# A minibinder against bacterial amidophosphoribosyltransferase

The starting design was a 66-residue minibinder that laid its first strand alongside a strand of bacterial amidophosphoribosyltransferase. Nothing was measured: all structures and effects on binding were computed.

Target sequence: MPTIQSKRNLIAKMKLLPVHELIDGKSLLLIDDSIVRGTQLGETTEFLYQSGAKEVHIRPACPPILYGCKYLNFSRSSSEMDLIARRVIEKLEGGPVTDEVLKEYADPESEKYEQMLEEICRQLNFTSLRYNRLDDMIESTGLPAEKLCTYCWNGKE

Starting binder: GLFIFIFDDKGRLLAYIDGVYPEDDPDFELIIRERHKIKDPNVDVPRVVRMLTREALRRALKYRVR

Predicted starting complex, target first:
């Protein structure tokens, strides 16, 4: 069964490195480029807690993924409900949502954005979750915003 | 890519781990590439965290430039 196989492989590889001795009783900050489905990060987080980590704080370098992106292979399943952010948004809204509602969740100043982060954090059992803001990320590249595809974050082509 | 920064209960950075998820096997897990113990008590933690965050961004952004 693929899920059982994947968990055993993760545990085996981490046990080959003395990870437990490094992380037992420690606070961990995880910086990943993005969160797509959340499955692997949730499994990694659970393993870290089981290895003795006191806290696991998640800080993705990109904003939440709200739309399928043609340039990243995560959209191969072709279901937007494979995106953790989309699943959470539909749960909070009680059903499918319009693009106008999605844009509210994409706005880091909105209450909906914060509610989304809190629910993702809760479902994946993180100690905390904060994303990099889209405007800060674009500024850090030194490129004009029109030179970057941002579709997966804000739906703009 | 995944970076794991390890802090003690006083907020000191003790080490960080550089890892990667294999792209070609969606069932496969984080592989630890490198492990870096921090030996200098005067290390600029915010700067190190920013530098590695920028590296994660570079990896994420290489396919998005028009």
């Amino acid at each position: 069964m693929p899920t059982i196989q994947s968990k055993r492989n993760l545990i085996a590889k981490m046990k080959l490195l003395p990870v437990h001795e490094l992380i037992d009783g420690k606070s961990l900050l995880l910086i990943d480029d993005s969160i797509v489905r959340g499955t692997q990060l949730g499994e990694t987080t659970e393993f870290l807690y089981q290895s003795g980590a006191k806290e696991v704080h998640i800080r993705p370098a990109c904003p939440p993924i709200l739309y399928g992106c043609k340039y990243l292979n995560f959209s191969r399943s072709s279901s937007e409900m494979d995106l953790i952010a989309r699943r959470v948004i539909e749960k909070l809204e009680g059903g499918p949502v319009t693009d106008e509602v999605l844009k509210e969740y994409a706005d880091p100043e909105s209450e909906k954005y914060e509610q989304m982060l809190e629910e993702i954090c809760r479902q994946l059992n993180f100690t905390s979750l904060r994303y990099n803001r889209l405007d800060d990320m674009i500024e850090s590249t030194g490129l004009p915003a029109e030179k970057l595809c941002t579709y997966c974050w804000n739906g703009k082509e | 890519g995944l970076f794991i920064f390890i802090f003690d209960d006083k907020g000191r950075l003790l080490a960080y781990i550089d890892g990667v998820y294999p792209e070609d096997d969606p069932d496969f897990e984080l592989i630890i590439r490198e492990r870096h113990k921090i030996k200098d008590p005067n290390v600029d933690v915010p700067r190190v965290v920013r530098m590695l965050t920028r590296e994660a961004l570079r990896r994420a952004l290489k396919y998005r430039v028009r």

Binder Phe3, Phe5 and Phe7 formed backbone hydrogen bonds with target Ile31, Leu29 and Ser27, while binder Leu2, Ile4 and Ile6 covered a leucine-rich surface. The binder's helix rested against target Ala61 and Met137, and its tail paired with target Lys147 and Cys149. Each variant was built on and compared with the best design so far, the incumbent.

## The paired strand and its surroundings

The L2Y/I31F/V49Y variant was predicted to bind far more weakly than the start. Binder Tyr2 still met target Leu30 and Asp32, Tyr49 pressed on target Leu29 and Ile31 where valine had only grazed them, and binder position 31 still lacked a steady partner. The binder shifted, possibly to accommodate the added bulk.

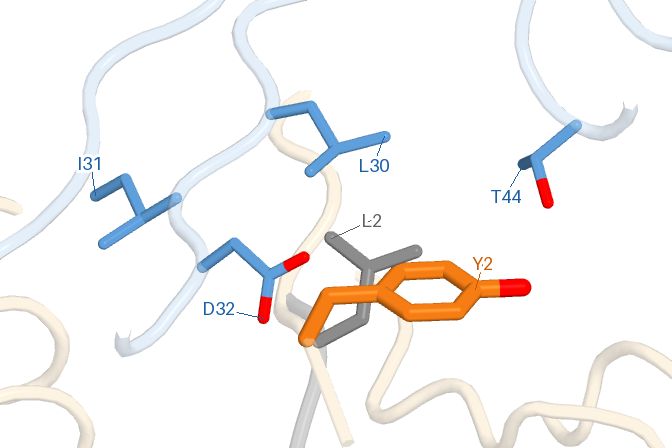
L2Y, with the old side chain gray, the new one orange, and target Leu30, Ile31, Asp32 and Thr44 blue. These views use one predicted model apiece and draw its polar contacts as dashes; some don't hold up in repeat predictions, and the text doesn't count them.

For I4Q/L14F, modelled binding deteriorated sharply. Binder Ile4 had lain against target Leu28 and Leu30, and binder Leu14 against target Lys26, but the variant could not be placed reliably. A polar amide among leucines was a plausible cause, though neither mutation was tested alone.

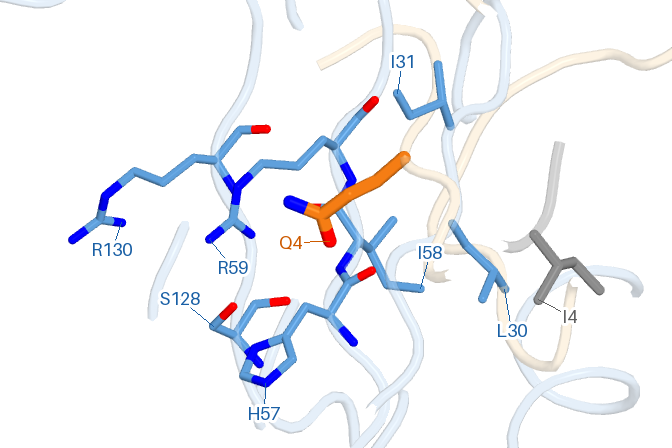
I4Q overlaid on the incumbent's pose, near target Leu30, Ile31 and His57.

Under F3Y, predicted affinity held steady, and the incumbent stayed. Either ring allowed the backbone hydrogen bond to target Ile31, and the added hydroxyl found no target partner.

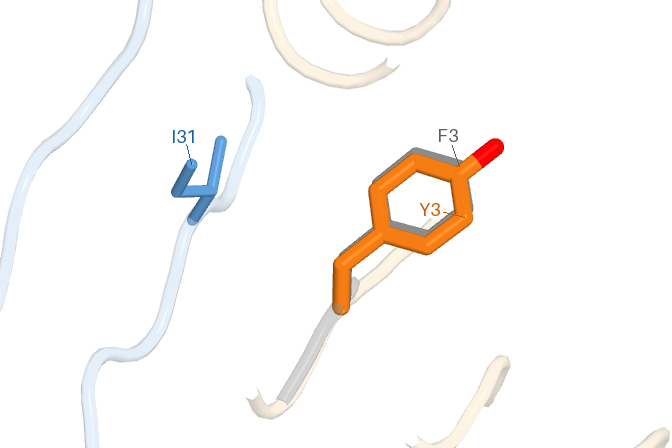
F3Y beside target Ile31.

The L14E variant was expected to bind on par with the incumbent and was not kept. On the binder's second strand, glutamate preserved the packing against target Lys26 and added a salt bridge. Such pairs often gain little because water competes for both charges.

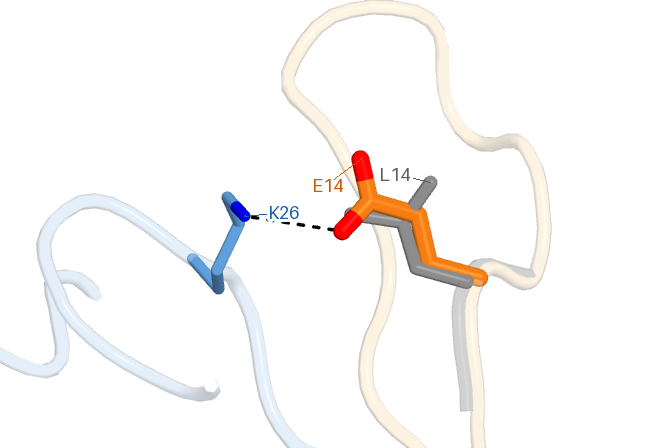
L14E beside target Lys26.

For F5K/F7A, computed binding deteriorated greatly, leaving no dependable pose. Both binder phenylalanines had covered target Leu29, and Phe5 also reached target Ile31. Introducing a charge there while removing both rings probably undermined the strand pairing.

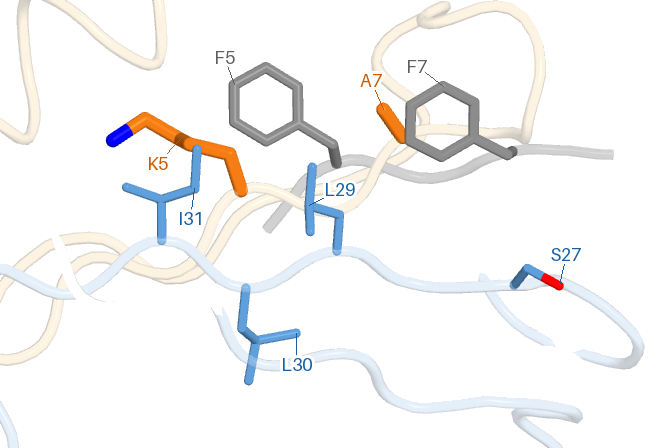
F5K/F7A overlaid on the incumbent's pose, along target Ser27, Leu29, Leu30 and Ile31.

Under F5L, predicted affinity went up, and this variant became the incumbent. Binder Leu5 kept the backbone bond to target Leu29 and the packing against target Leu29 and Ile31. A smaller hydrophobe may have fitted more easily, but the contacts, some of which were lost elsewhere, did not explain the gain.

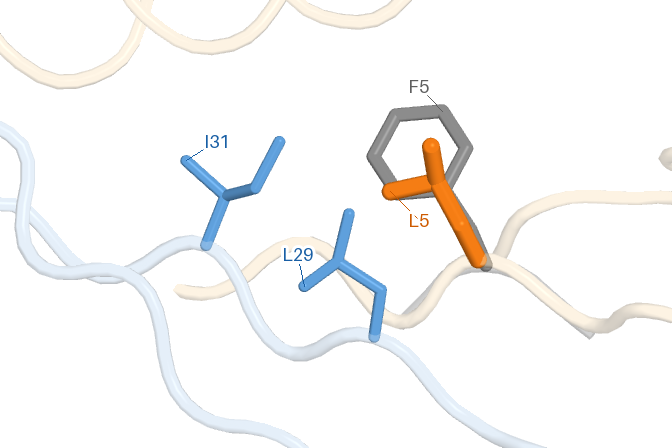
F5L against target Leu29 and Ile31.

## The flanking loops, strands and helix

The K37P variant was expected to match the incumbent in binding and was set aside. This position on the binder's third strand made no lasting target contact with either side chain.

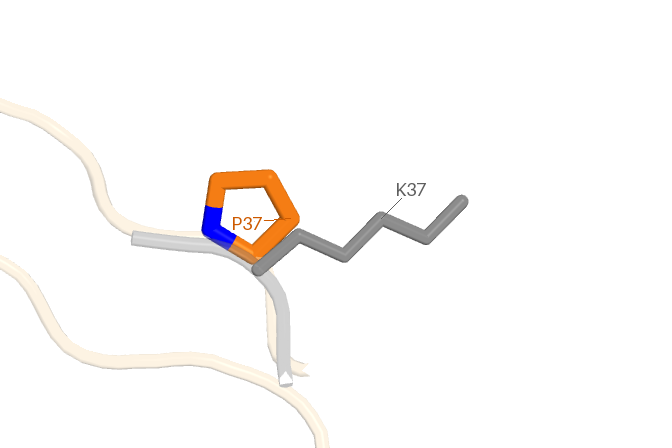
K37P, with no target residue near enough to draw.

For I6V/A56L, modelled binding was essentially unchanged, and neither mutation was retained. The shorter binder Val6 lost target Ile23, while Leu56 in the binder's helix settled against target Ile31, Asp32 and Asp33, which alanine had only brushed. Binder Gly1 also gained a backbone bond to target Asp33. Gains and losses may have cancelled.

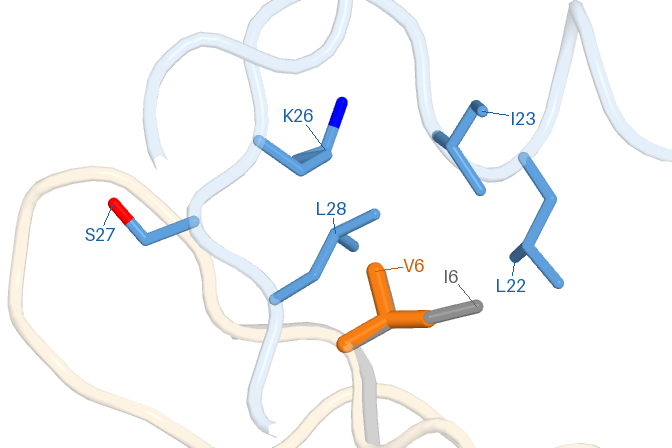
I6V among target Leu22, Ile23, Lys26 and Leu28.

Under D8Y/E29V/Y63L, predicted affinity fell steeply, and no trustworthy pose emerged. In the binder's loops, Asp8 had skimmed target Lys26 and Glu29 had formed a salt bridge with target Lys15; in its helix, Tyr63 had met target Phe74. Losing the charge pair or the aromatic contact could have mattered, but the effects were not separated.

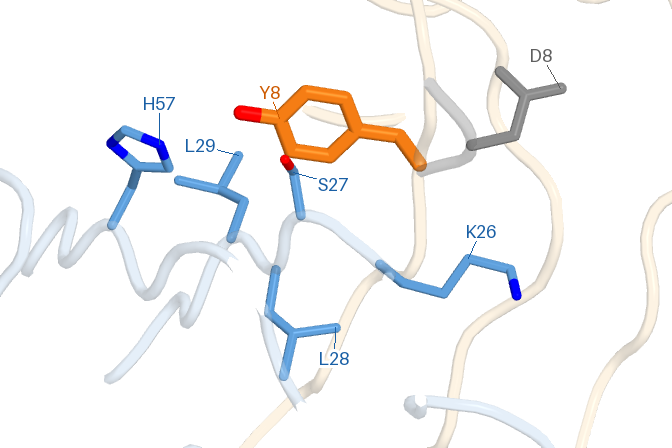
D8Y overlaid on the incumbent's pose, near target Lys26, Ser27 and His57.

The I6V/L57F variant was predicted to bind about as well as the incumbent, which stayed. Binder Val6 again lost target Ile23. On the helix, Phe57 kept target Met137 and also reached target Ala61, Cys62, Thr141 and Trp153, suggesting room for a ring, though the pair brought no net benefit.

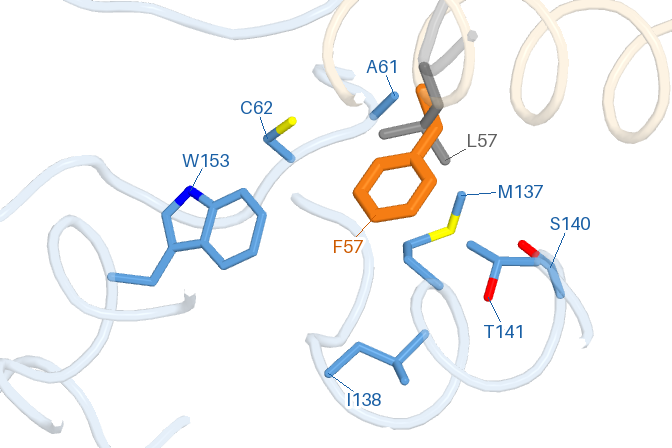
L57F among target Ala61, Cys62, Met137, Thr141 and Trp153.

For Y21A/D27N/V49M, computed binding worsened severely, and the binder's placement became uncertain. Binder Tyr21 had rested on target Gln40 and hydrogen-bonded to target Thr44, while binder Asp27 had paired with target Arg8. Removing that ring and charge may have loosened the loop, although a longer side chain at binder position 49 could also have crowded the target strand.

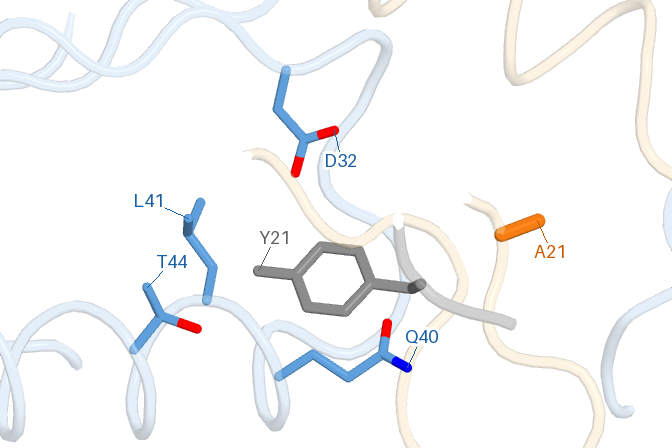
Y21A overlaid on the incumbent's pose, near target Gln40, Leu41 and Thr44.

Under F28G/V49I/R64Y, predicted affinity rose, and all three mutations joined F5L in the incumbent. Binder Gly28 made a backbone hydrogen bond to target Gln40 in place of phenylalanine's packing, and Ile49 firmed up a marginal contact with target Leu29. At the helix end, Tyr64 lay against target Cys152 and Trp153, which arginine had scarcely reached, and bonded to the backbone of target Cys149. Binder Arg66 also gained hydrogen bonds to target Glu146 and Leu148. A better-seated tail may have helped, but no single mutation could be credited.

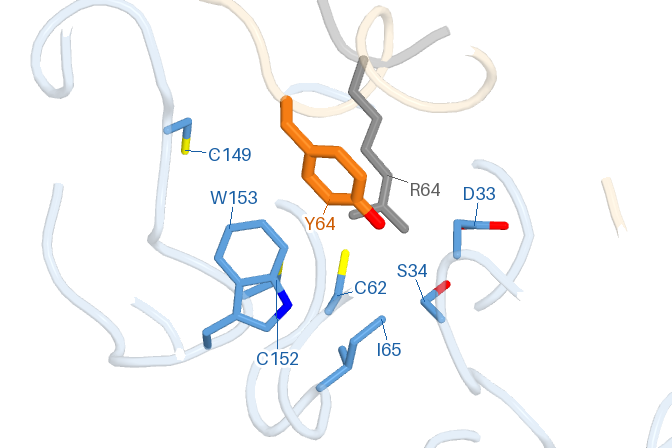
R64Y, with the old binder overlaid on the new pose, near target Cys149, Cys152 and Trp153.

The L30K/I32M variant was expected to bind far more weakly and had no reliable pose. Binder Leu30 had sat loosely by target Lys15 and Thr44, and binder Ile32, on the third strand, against target Leu16. Repulsion between lysines or loss of a strand-favoring branched residue might have been responsible.

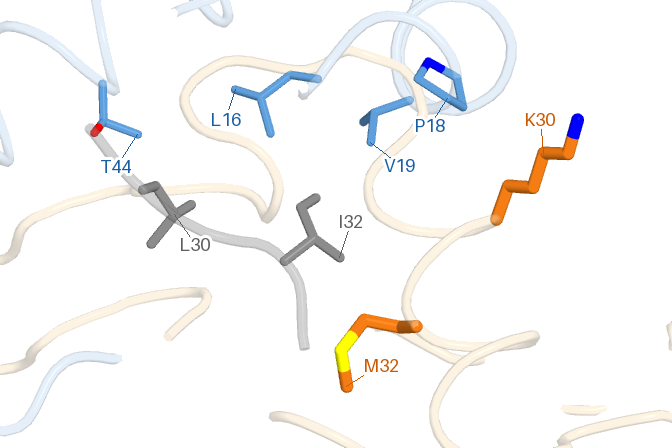
L30K/I32M overlaid on the incumbent's pose, near target Leu16, Pro18, Val19 and Thr44.

For L5F/L30Y, modelled binding remained level, and the incumbent stood. Restored binder Phe5 met target Leu29 and Ile31 as leucine had, while binder Tyr30 only grazed target Leu16 and Thr44. Leucine's earlier advantage at position 5 may have depended on context or been offset by the tyrosine.

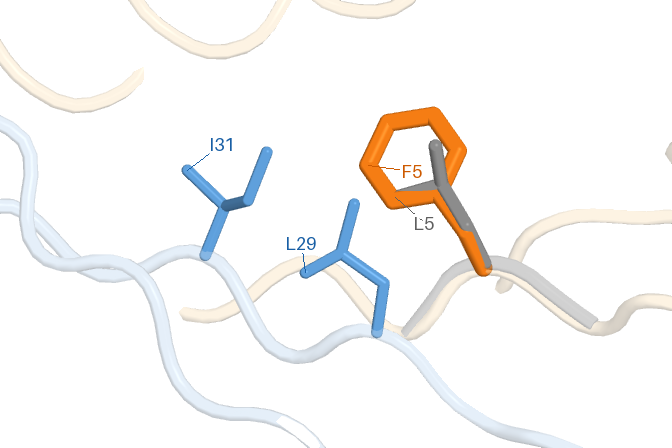
L5F against target Leu29 and Ile31.

## The helix face and third strand

Under G1N/F7Q/L57T, predicted affinity held steady, and nothing was carried forward. Binder Asn1 gained backbone hydrogen bonding with target Asp33, and Gln7 preserved the backbone bond to target Ser27, which needs no ring. The smaller Thr57 largely withdrew from target Met137 and Thr141, perhaps offsetting any gain.

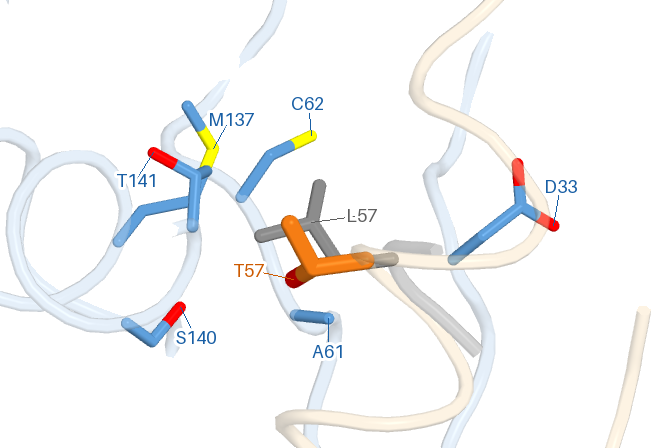
L57T near target Ala61, Met137, Ser140 and Thr141.

The A56Y variant was predicted to bind more weakly than the incumbent. Tyrosine pressed against target Ile31, Asp32 and Asp33, but binder Ala60 lost its contact with that aspartate. Since leucine had been tolerated here alongside I6V, the larger, rigid ring probably crowded the helix.

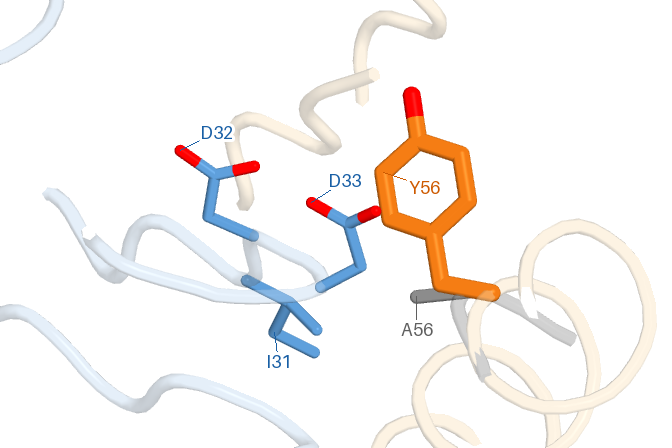
A56Y against target Ile31, Asp32 and Asp33.

For R35I/L61R, computed binding improved, and both mutations were kept. On the third strand, binder Ile35 met target Leu22, whereas arginine had lain on target Pro18. On the helix, Arg61 gave up most of leucine's contact with target Thr141 and Leu143. Elsewhere, binder Ile32 gained target Met14 and binder Tyr64 gained target Met137. The new hydrophobic packing was a plausible explanation, though neither mutation was isolated.

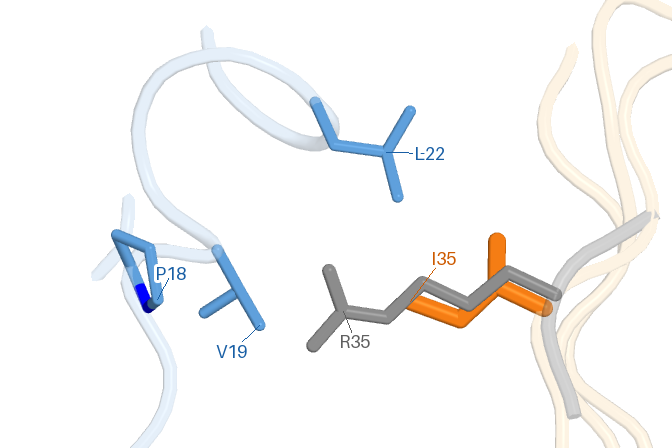
R35I near target Pro18, Val19 and Leu22.

## The whole interface

The best design carried F5L/F28G/R35I/V49I/L61R/R64Y. It was predicted to bind far better than the start, with a confidently modelled interface.

Final binder: GLFILIFDDKGRLLAYIDGVYPEDDPDGELIIREIHKIKDPNVDVPRVIRMLTREALRRARKYYVR

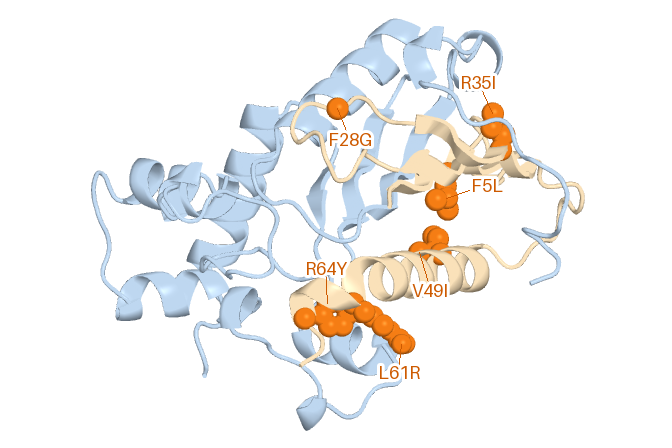
The final complex, with the target pale blue, the binder pale orange and side chains differing from the start as orange spheres.

The predictions favored a binder strand paired with target Ser27 through Ile31, with hydrophobic side chains at binder positions 2, 4, 5 and 6. Leucine suited position 5, while positions 3 and 7 bonded through the backbone and tolerated tyrosine and glutamine, respectively. Around that strand, the favored binder retained Tyr21, acidic Asp27 and Glu29, and hydrophobic Leu30 and Ile32. In combination with other mutations, it benefited from glycine at 28, isoleucines at 35 and 49, and tyrosine at 64 beside target Trp153. Binder position 57 accepted several sizes.

The predictions disfavored tyrosine at binder position 56. On the less direct evidence of combined mutations, they also argued against polar or charged residues at 4 and 5, long or bulky ones at 49, lysine at 30, and removing the loop side chains that bonded to target Arg8, Lys15 and Thr44.